The target was a transcriptional regulator from Flavobacteriales, possibly only one domain of the full protein. The binder was a nanobody of 121 residues. Every structure and every outcome below was computed; nobody measured binding, so all effects are predictions.

Target sequence: MALVEKLGVHLENREQLAPVAARILSYIILTGKKGSTFEDLVTILCASKSTISTHLNHLQDLNKIQYFTKVGDRKKVFYHKKRYHNSAYG

Starting nanobody: QVQLQESGGGLVQAGGSLRLSCTYSGQRSRIFLLGWFRQAPGKERETVATIFVLDGGTQYADAVKGRFTISRDNAKDTVYLEMNSLKPEDTAVYYCASPVVKRGGSPTLNWGQGTQVTVSS

Predicted structure:
């Protein structure tokens, strides 16, 4: 959890995100390929469903996250989108 | 293992104030956030306020904005909920909680025992 907070504080400052939004994004990044469900985010952030939904929509609008749906589960699984256009590598 | 202990509940007149405390302890009492929740009889437990312990960022439920203030004292490993302008609908058992992520599992909440707040008219 210390890494979630450290990255979250960095994202809050660099991306100018609200504290909750920054921690959502941080948690999603650190879960990697598994992604994070809506319910897991509600639990880990101790926030209302409406608050989490609002910040997830905002992060999608900013093109920071996307989701997929697991077969047979119908739950959205959120994951981090890479931004290749800003790569410094050739 | 983190242990949470609430205190400060009681009976208060409408319009009055109370200050709740949540002290966290344990061998590795490192928490990154703490949430206050409340549960009125026959209702679901709901989020009241959240604080990120390391940087002090906060979030409030709409029903308590402007009346409640969550704060921290990291030297005492304590988080407070200062409740002003209390209304009868604020009557509930108030709980503090912090998230726990077990290896290989989904996050869960580590709950305190709760403290009763009763607001009479």
């Amino acid at each position: 959890m210390a890494l979630v907070e450290k990255l979250g504080v960095h994202l809050e400052n660099r991306e100018q995100l609200a504290p909750v939004a920054a921690r959502i994004l941080s948690y999603i990044i650190l879960t990697g390929k598994k992604g994070s469900t809506f319910e897991d985010l509600v639990t880990i952030l101790c926030a209302s469903k409406s608050t989490i939904s609002t910040h997830l929509n905002h992060l999608q609008d900013l093109n920071k996250i996307q989701y997929f749906t697991k077969v047979g589960d119908r739950k959205k699984v959120f994951y981090h989108k890479k931004r290749y256009h800003n790569s410094a590598y050739g | 293992q983190v242990q949470l202990q609430e205190s400060g509940g009681g009976l208060v007149q409408a319009g009055g104030s109370l200050r709740l405390s949540c002290t966290y302890s344990g061998q590795r009492s490192r928490i990154f956030l703490l949430g206050w929740f409340r549960q009125a009889p026959g209702k679901e437990r709901e989020t009241v306020a959240t604080i990120f312990v390391l940087d002090g960022g906060t979030q409030y439920a709409d029903a308590v904005k402007g009346r409640f203030t969550i704060s921290r004292d990291n030297a005492k490993d304590t988080v407070y909920l200062e409740m002003n302008s209390l209304k009868p609908e604020d009557t509930a058992v108030y709980y503090c909680a912090s998230p726990v992520v077990k290896r290989g599992g989904s996050p869960t909440l580590n709950w305190g025992q709760g403290t009763q707040v009763t607001v009479s008219s």

Residues were numbered sequentially along each chain shown, not by an antibody scheme.

In the starting model, the nanobody sat on a mostly greasy patch of the target edged with charge. From CDR1, Phe32 lay against target Met1 and Glu5, and Leu33 against Leu45 and Cys46. From CDR2, Phe52 covered Pro19, Val20, Arg23 and Leu45, Leu54 touched Glu5, and Gln59 rested on Val20 and Thr51. Thr50 used its side chain to hydrogen-bond the backbone of Cys46. Asp55 formed a salt bridge with target Arg23 and touched Val9, but also sat near the acidic Glu5 and Glu12. In CDR3, Pro99 met Ile44, Val101 met Met1, Ser106 hydrogen-bonded Asp40, Pro107 lay against Asp40, Thr43 and Ile44, and Leu109 touched Thr43. Two framework residues, Phe37 and Thr47, reached Cys46 and Ala47. This was the first parent sequence.

## Candidate 1: Ser106 to Tyr

The single swap was Ser106 to Tyr, in CDR3. It was predicted to be very harmful, and the parent sequence stayed as it was. Ser106 had been hydrogen-bonded to target Asp40; with tyrosine there, the model no longer settled on a trustworthy bound arrangement. Tyrosine can still hydrogen-bond, so a likely reason is that its large aromatic ring suited the spot beside this acidic residue poorly.

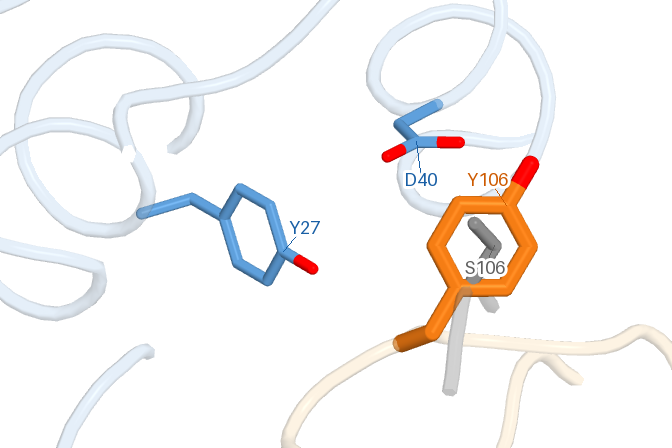
Ser106 to Tyr laid onto the earlier design's pose, with the old side chain gray, the new one orange, and target residues Tyr27 and Asp40 blue. The close-ups each come from a single predicted structure, whose polar contacts are dashed; the text goes by what most predictions agree on, which may be fewer bonds.

## Candidate 2: Gln59 to Asn, Pro99 to Ile

This candidate joined Gln59 to Asn in CDR2 with Pro99 to Ile in CDR3. Together they were expected to hurt binding badly, so neither was kept. Gln59 had rested on target Val20 and Thr51, and Pro99 on Ile44. No reliable placement of the pair emerged. Asparagine is shorter than glutamine, and isoleucine lacks proline's rigid ring; either change might have mattered, and this test could not separate them.

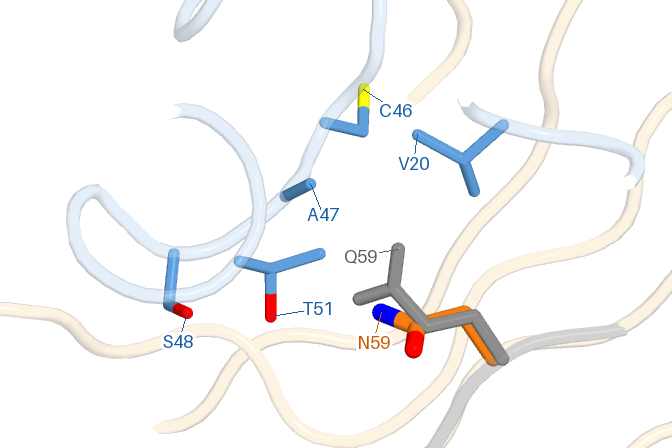
Gln59 to Asn laid onto the earlier design's pose, near target Val20, Cys46, Ala47, Ser48 and Thr51.

## Candidate 3: Leu33 to Glu, Phe52 to Val

Here Leu33 became Glu in CDR1 and Phe52 became Val in CDR2. By the model, the result was much less likely to bind than the parent sequence, which remained in place. Leu33 had faced target Leu45 and Cys46, while Phe52 had covered Pro19, Val20, Arg23 and Leu45. The predicted complex lost its definition. Plausibly, a negative charge was unwelcome against Leu45 and valine was too small to replace the phenylalanine ring, but the shares of blame are unknown.

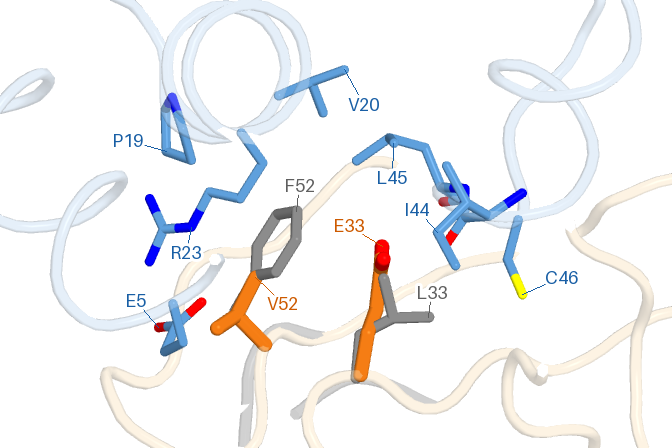
Phe52 to Val and Leu33 to Glu laid onto the earlier design's pose, among target Glu5, Pro19, Val20, Arg23, Ile44, Leu45 and Cys46.

## Candidate 4: Pro107 to Trp

Pro107 to Trp, in CDR3, was tested alone. The swap was predicted to diminish binding severely, and proline was retained. Pro107 had lain against target Asp40, Thr43 and Ile44, a compact residue touching both polar and greasy neighbors. With tryptophan, no dependable contacts could be read from the model. The likeliest explanation is size: tryptophan is far bulkier than proline.

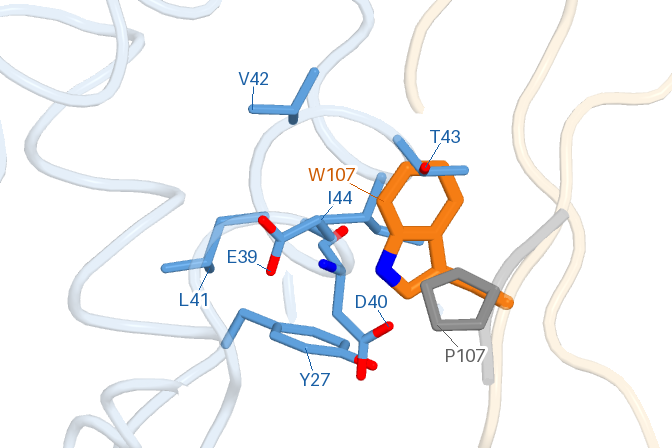
Pro107 to Trp laid onto the earlier design's pose, near target Tyr27, Glu39, Asp40, Leu41, Val42, Thr43 and Ile44.

## Candidate 5: Pro99 to Val, Val101 to Ala

Two CDR3 swaps were made at once, Pro99 to Val and Val101 to Ala. A large loss of binding was predicted, and the parent sequence again carried forward. Pro99 had touched target Ile44 and Val101 had touched Met1. Neither replacement could be placed with confidence. Both new residues are nonpolar, so polarity was not the problem; loss of proline's rigidity or of side-chain bulk at 101 may have been, though the pair leaves that open.

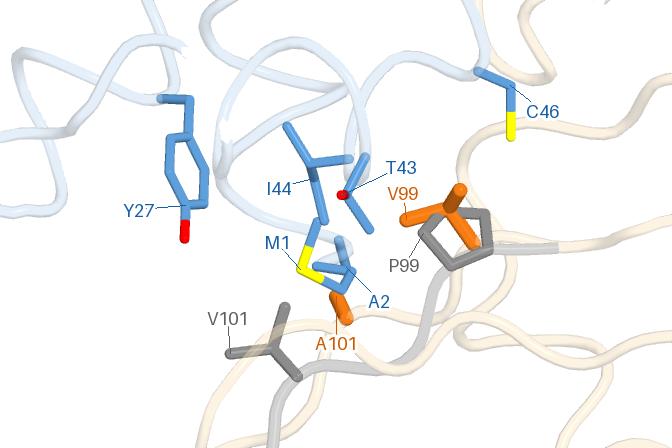
Pro99 to Val and Val101 to Ala laid onto the earlier design's pose, near target Met1, Ala2, Tyr27, Thr43, Ile44 and Cys46.

## Candidate 6: Ser106 to Arg

Position 106 was tested again, this time with Ser106 to Arg. The swap was expected to help, and it was carried forward in a new parent sequence. Serine's hydrogen bond to target Asp40 gave way to a salt bridge with the same residue, along with closer packing against it. Arginine also came near the positively charged Lys75 of the target, a possible cost. The probable gain was the pairing of opposite charges at Asp40.

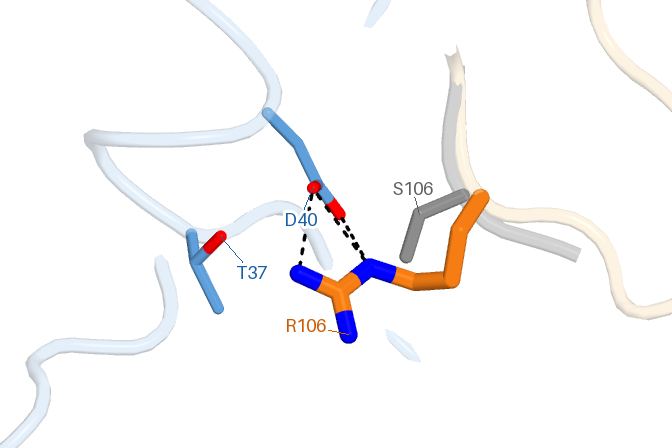
Ser106 to Arg, with target Thr37 and Asp40.

## Candidate 7: Thr50 to Val, Arg106 to His

Thr50 to Val in CDR2 was combined with Arg106 to His in CDR3. The pair was predicted to be strongly harmful, leaving Arg106 and Thr50 in the parent sequence. Thr50 had hydrogen-bonded the backbone of target Cys46, and Arg106 had held its salt bridge to Asp40. The bound arrangement became uncertain. Valine has no hydroxyl to make such a bond, and histidine carries a weaker positive charge than arginine at best; either loss could have contributed.

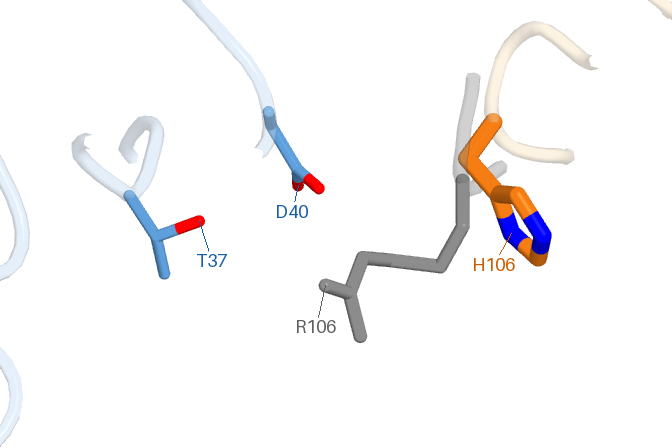
Arg106 to His laid onto the earlier design's pose, with target Thr37 and Asp40.

## Candidate 8: Leu54 to Lys, Leu109 to Tyr

Leu54 to Lys in CDR2 was paired with Leu109 to Tyr in CDR3. This candidate was less likely to bind, by the model, and was set aside. The contacts did not show why. Lys54 still touched target Glu5, as leucine had. Tyr109 kept its contact with Thr43 and added a hydrogen bond to that residue's backbone, plus packing on Cys46. Thr50 and Pro99 of the nanobody also moved against Cys46. More contacts did not mean a better prediction here.

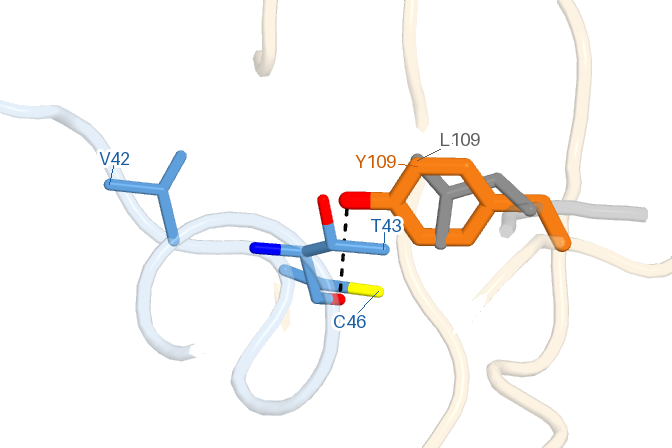
Leu109 to Tyr, with target Val42, Thr43 and Cys46.

## Candidate 9: Leu33 to Phe

Leu33 to Phe was a lone CDR1 swap. It was predicted to diminish binding, so leucine stayed. Leu33 had packed on target Leu45 and Cys46; Phe33 kept Leu45, gave up Cys46, and reached Arg23 and Ile44 instead. Nearby, Phe32 exchanged Val4 for Ala2, while Thr47 and Thr50 picked up contacts with Ser48 and Cys46. Phenylalanine is as greasy as leucine but larger, so its extra bulk may have disturbed a spot that leucine already filled well.

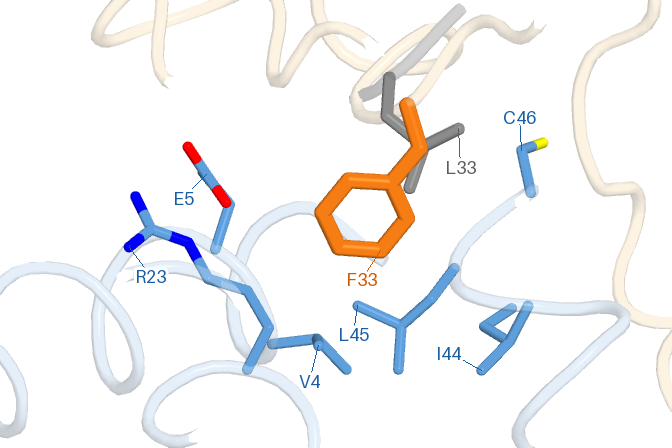
Leu33 to Phe, near target Val4, Glu5, Arg23, Ile44, Leu45 and Cys46.

## Candidate 10: Pro99 to Gly

Pro99 to Gly tested this CDR3 position by itself. A severe drop in binding was predicted, and proline was kept. Pro99 had packed on target Ile44; glycine has no side chain with which to do so, and the model lost its grip on the complex. Glycine is also much more flexible than proline, so the loop may have lost some of its shape as well as its contact.

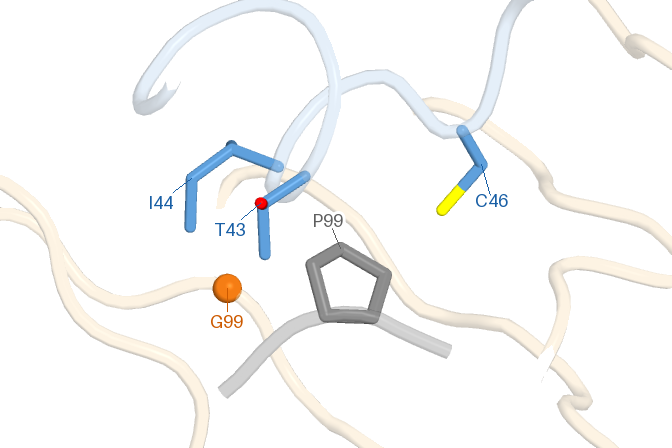
Pro99 to Gly laid onto the earlier design's pose, near target Thr43, Ile44 and Cys46.

## Candidate 11: Arg30 to Ser, Asp55 to Ser

Arg30 to Ser in CDR1 and Asp55 to Ser in CDR2 were made together. The pair was predicted to boost binding, and both swaps entered the parent sequence. Arg30 had made no steady contact, and Ser30 only grazed target Met1 and Ala2. At 55, aspartate's salt bridge with Arg23 was replaced by hydrogen bonds to Arg23 and Glu5, including one from the serine's backbone to Glu5. Thr47 now hydrogen-bonded the backbone of Cys46, while Thr50 lost its own bond there. Removing a negative charge near Glu5 and Glu12 probably eased repulsion, though Arg30 to Ser was never tested apart from it.

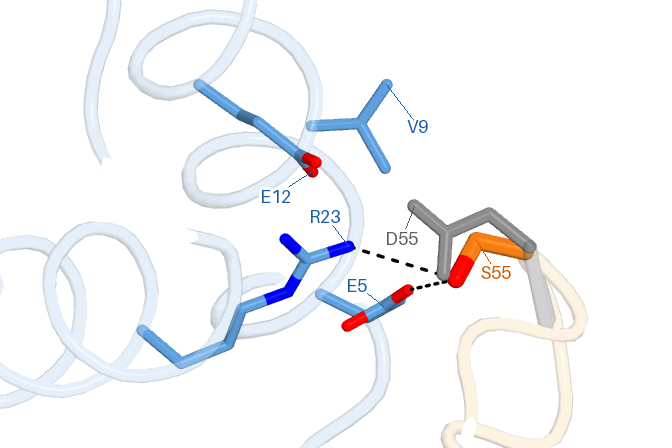
Asp55 to Ser, with target Glu5, Val9, Glu12 and Arg23.

## Candidate 12: Ser30 to Val, Phe32 to Gly, Phe52 to Val, Arg106 to Lys

Four swaps were combined: Ser30 to Val, Phe32 to Gly, Phe52 to Val and Arg106 to Lys. They were expected to hurt badly, and none was adopted. Phe32 had spread over target Met1, Val4, Glu5, Arg23 and Ile44; Gly32 merely brushed Glu5. Val52 still met Pro19 and Arg23 but lost Glu5 and Leu45. Lys106 kept the salt bridge to Asp40 without arginine's hydrogen bond to Thr37, and Val30 just grazed Met1. The loss of two aromatic side chains was the most visible deficit, yet no single swap could be blamed.

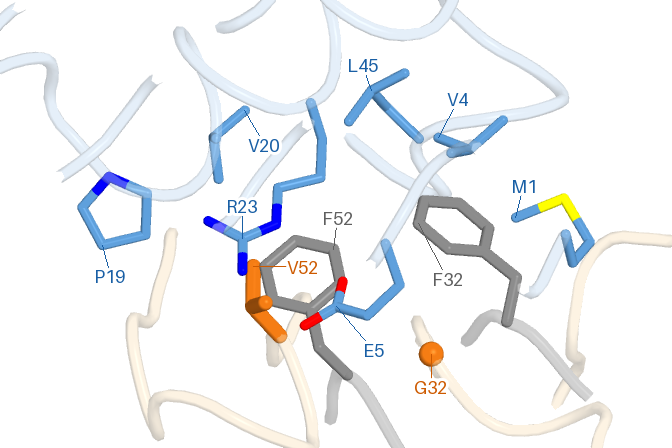
Phe52 to Val and Phe32 to Gly, near target Met1, Val4, Glu5, Pro19, Val20, Arg23 and Leu45.

## Candidate 13: Val101 to Ile

Only Val101 to Ile, in CDR3, was changed. The swap was predicted to be harmful, and valine remained in the parent sequence. Ile101 kept Val101's contact with target Met1 and added Tyr27 and Ile44. Even so, the whole pose shifted, and Thr47 lost its hydrogen bond to the backbone of Cys46. The slightly larger side chain may have gained local contacts at the expense of the fit elsewhere.

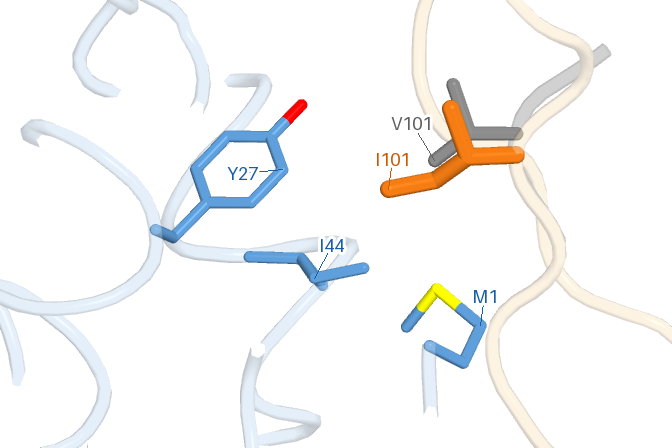
Val101 to Ile, with target Met1, Tyr27 and Ile44.

## Candidate 14: Pro99 to Leu, Gly105 to Lys, Arg106 to Trp, Pro107 to Phe

Four CDR3 swaps came together: Pro99 to Leu, Gly105 to Lys, Arg106 to Trp and Pro107 to Phe. Binding was predicted to suffer greatly, and the parent sequence was left alone. Before the change, Pro99 touched target Ile44, Gly105 grazed Lys34, Arg106 paired with Asp40 and hydrogen-bonded Thr37, and Pro107 touched Asp40 and Ile44. Afterward, none of these residues had a dependable placement. Tryptophan cannot supply arginine's positive charge, one likely loss among several that remained entangled.

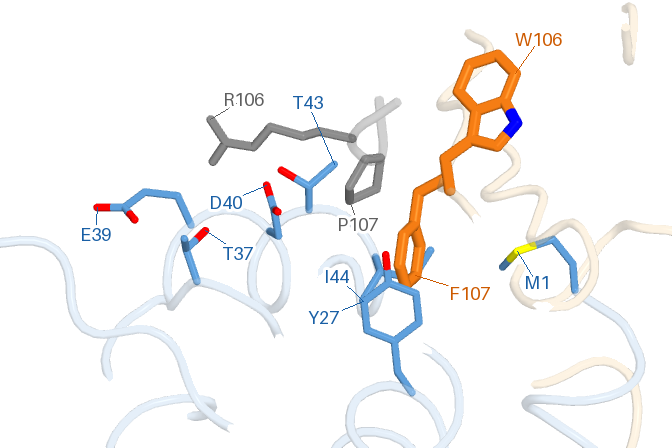
Pro107 to Phe and Arg106 to Trp laid onto the earlier design's pose, near target Met1, Tyr27, Thr37, Glu39, Asp40, Thr43 and Ile44.

## Candidate 15: Val53 to Thr, Ser55 to Asp, Val101 to Ile, Arg106 to Ser

This candidate combined Val53 to Thr, Ser55 to Asp, Val101 to Ile and Arg106 to Ser. It was less likely to bind than its parent, by the model, and was dropped. Position 53 had no steady contact before or after. Asp55 regained the salt bridge to target Arg23 but again faced Glu5 and Glu12. Ile101 touched Met1, Tyr27 and Ile44, while Ser106 kept only a hydrogen bond to Asp40. Renewed repulsion at 55 and the lost charge pairing at 106 both fit the decline, without showing which weighed more.

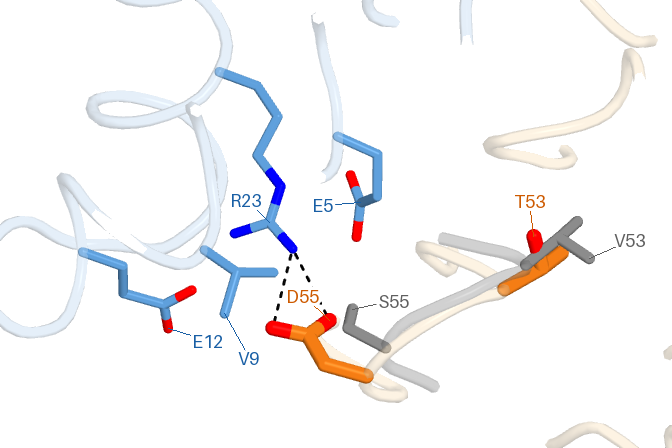
Ser55 to Asp and Val53 to Thr, near target Glu5, Val9, Glu12 and Arg23.

## Candidate 16: Gly105 to Arg

Gly105 to Arg was examined alone in CDR3. It was expected to hurt, and glycine stayed for the time being. Gly105 had only grazed target Lys34, and Arg105 made no steady contact at all. Elsewhere, Phe52 gained Val20 and Val101 gained Ile44, so the contact changes did not account for the decline. Placing a positive charge in the neighborhood of Lys34 may have been unfavorable.

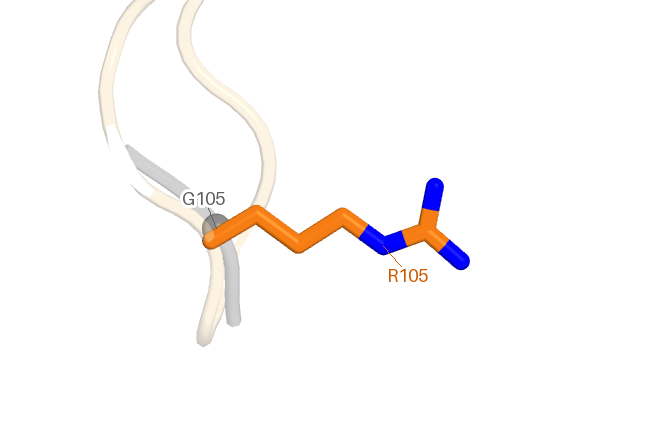
Gly105 to Arg, with no target residue close enough to be drawn.

## Candidate 17: Arg28 to Thr, Gly57 to Ser, Val101 to Ile, Gly105 to Arg

Arg28 to Thr, Gly57 to Ser, Val101 to Ile and Gly105 to Arg were introduced together. The combination was predicted to be helpful, and all four swaps were carried forward. Ser57 gained contact with target Pro19, where glycine had none. Ile101 exchanged Met1 for Tyr27 and Ile44. Phe52 also gained Val20, and Leu54 added Val9 and a backbone hydrogen bond to Glu5. Neither Thr28 nor Arg105 held a steady contact. Isoleucine at 101 and arginine at 105 had each looked harmful alone, so the benefit may have come from the other two swaps or from the combination; the contacts cannot decide.

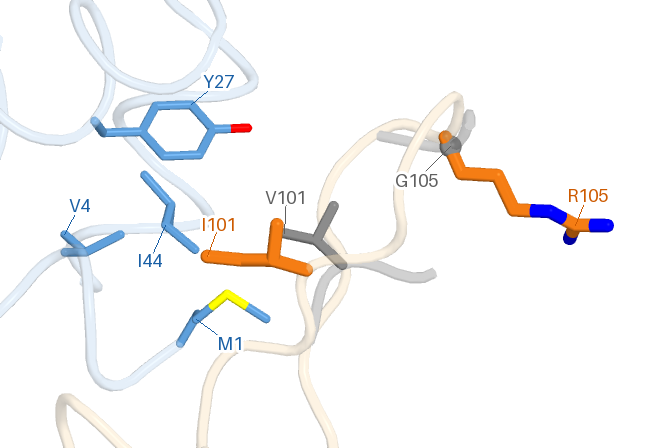
Val101 to Ile and Gly105 to Arg, near target Met1, Val4, Tyr27 and Ile44.

## The best sequence and what the target wants

The last candidate was the overall best, predicted to bind far better than the starting nanobody, with a confidently modelled interface.

Best sequence: QVQLQESGGGLVQAGGSLRLSCTYSGQTSSIFLLGWFRQAPGKERETVATIFVLSGSTQYADAVKGRFTISRDNAKDTVYLEMNSLKPEDTAVYYCASPVIKRGRRPTLNWGQGTQVTVSS

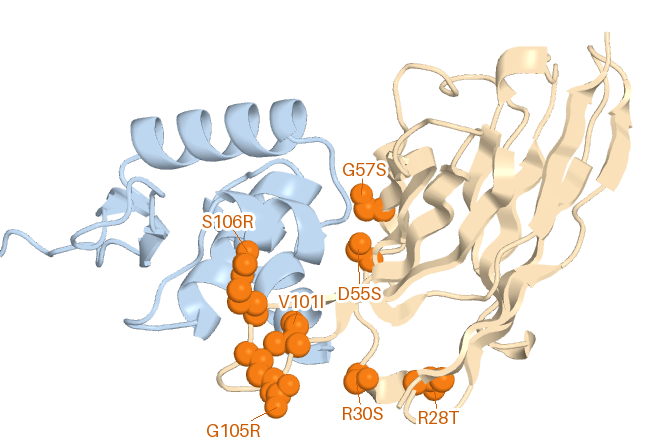
The whole complex, with the target pale blue, the binder pale orange, and side chains that differ from the start shown as orange spheres.

The predictions favored a greasy core with well-chosen polar contacts at its edges. Leu33 suited target Leu45 and Cys46: phenylalanine alone was worse, and glutamate failed in a pair. Phe32 and Phe52 supplied broad aromatic cover over the target's helices; their smaller replacements always failed, but only in company with other swaps.

In CDR3, the predictions favored keeping Pro99 against Ile44. Glycine failed there alone, and isoleucine, valine and leucine failed in combinations. Pro107 also seemed worth keeping, since tryptophan failed alone and phenylalanine failed in a group.

Beside Asp40, position 106 called for a positive charge. Arginine improved on serine in a direct test, whereas tyrosine failed alone and histidine and tryptophan failed in company. Lysine kept the salt bridge, but was never isolated. Near Glu5 and Glu12, position 55 seemed better served by neutral, hydrogen-bonding serine than by aspartate, although other swaps accompanied both tests.

Positions 101 and 105 called for caution: isoleucine and arginine there hurt singly, yet belonged to the best combination. The predictions therefore favored preserving the aromatic cover and CDR3 prolines, matching charge at Asp40, avoiding added negative charge near Glu5 and Glu12, and not judging a swap by its number of contacts alone.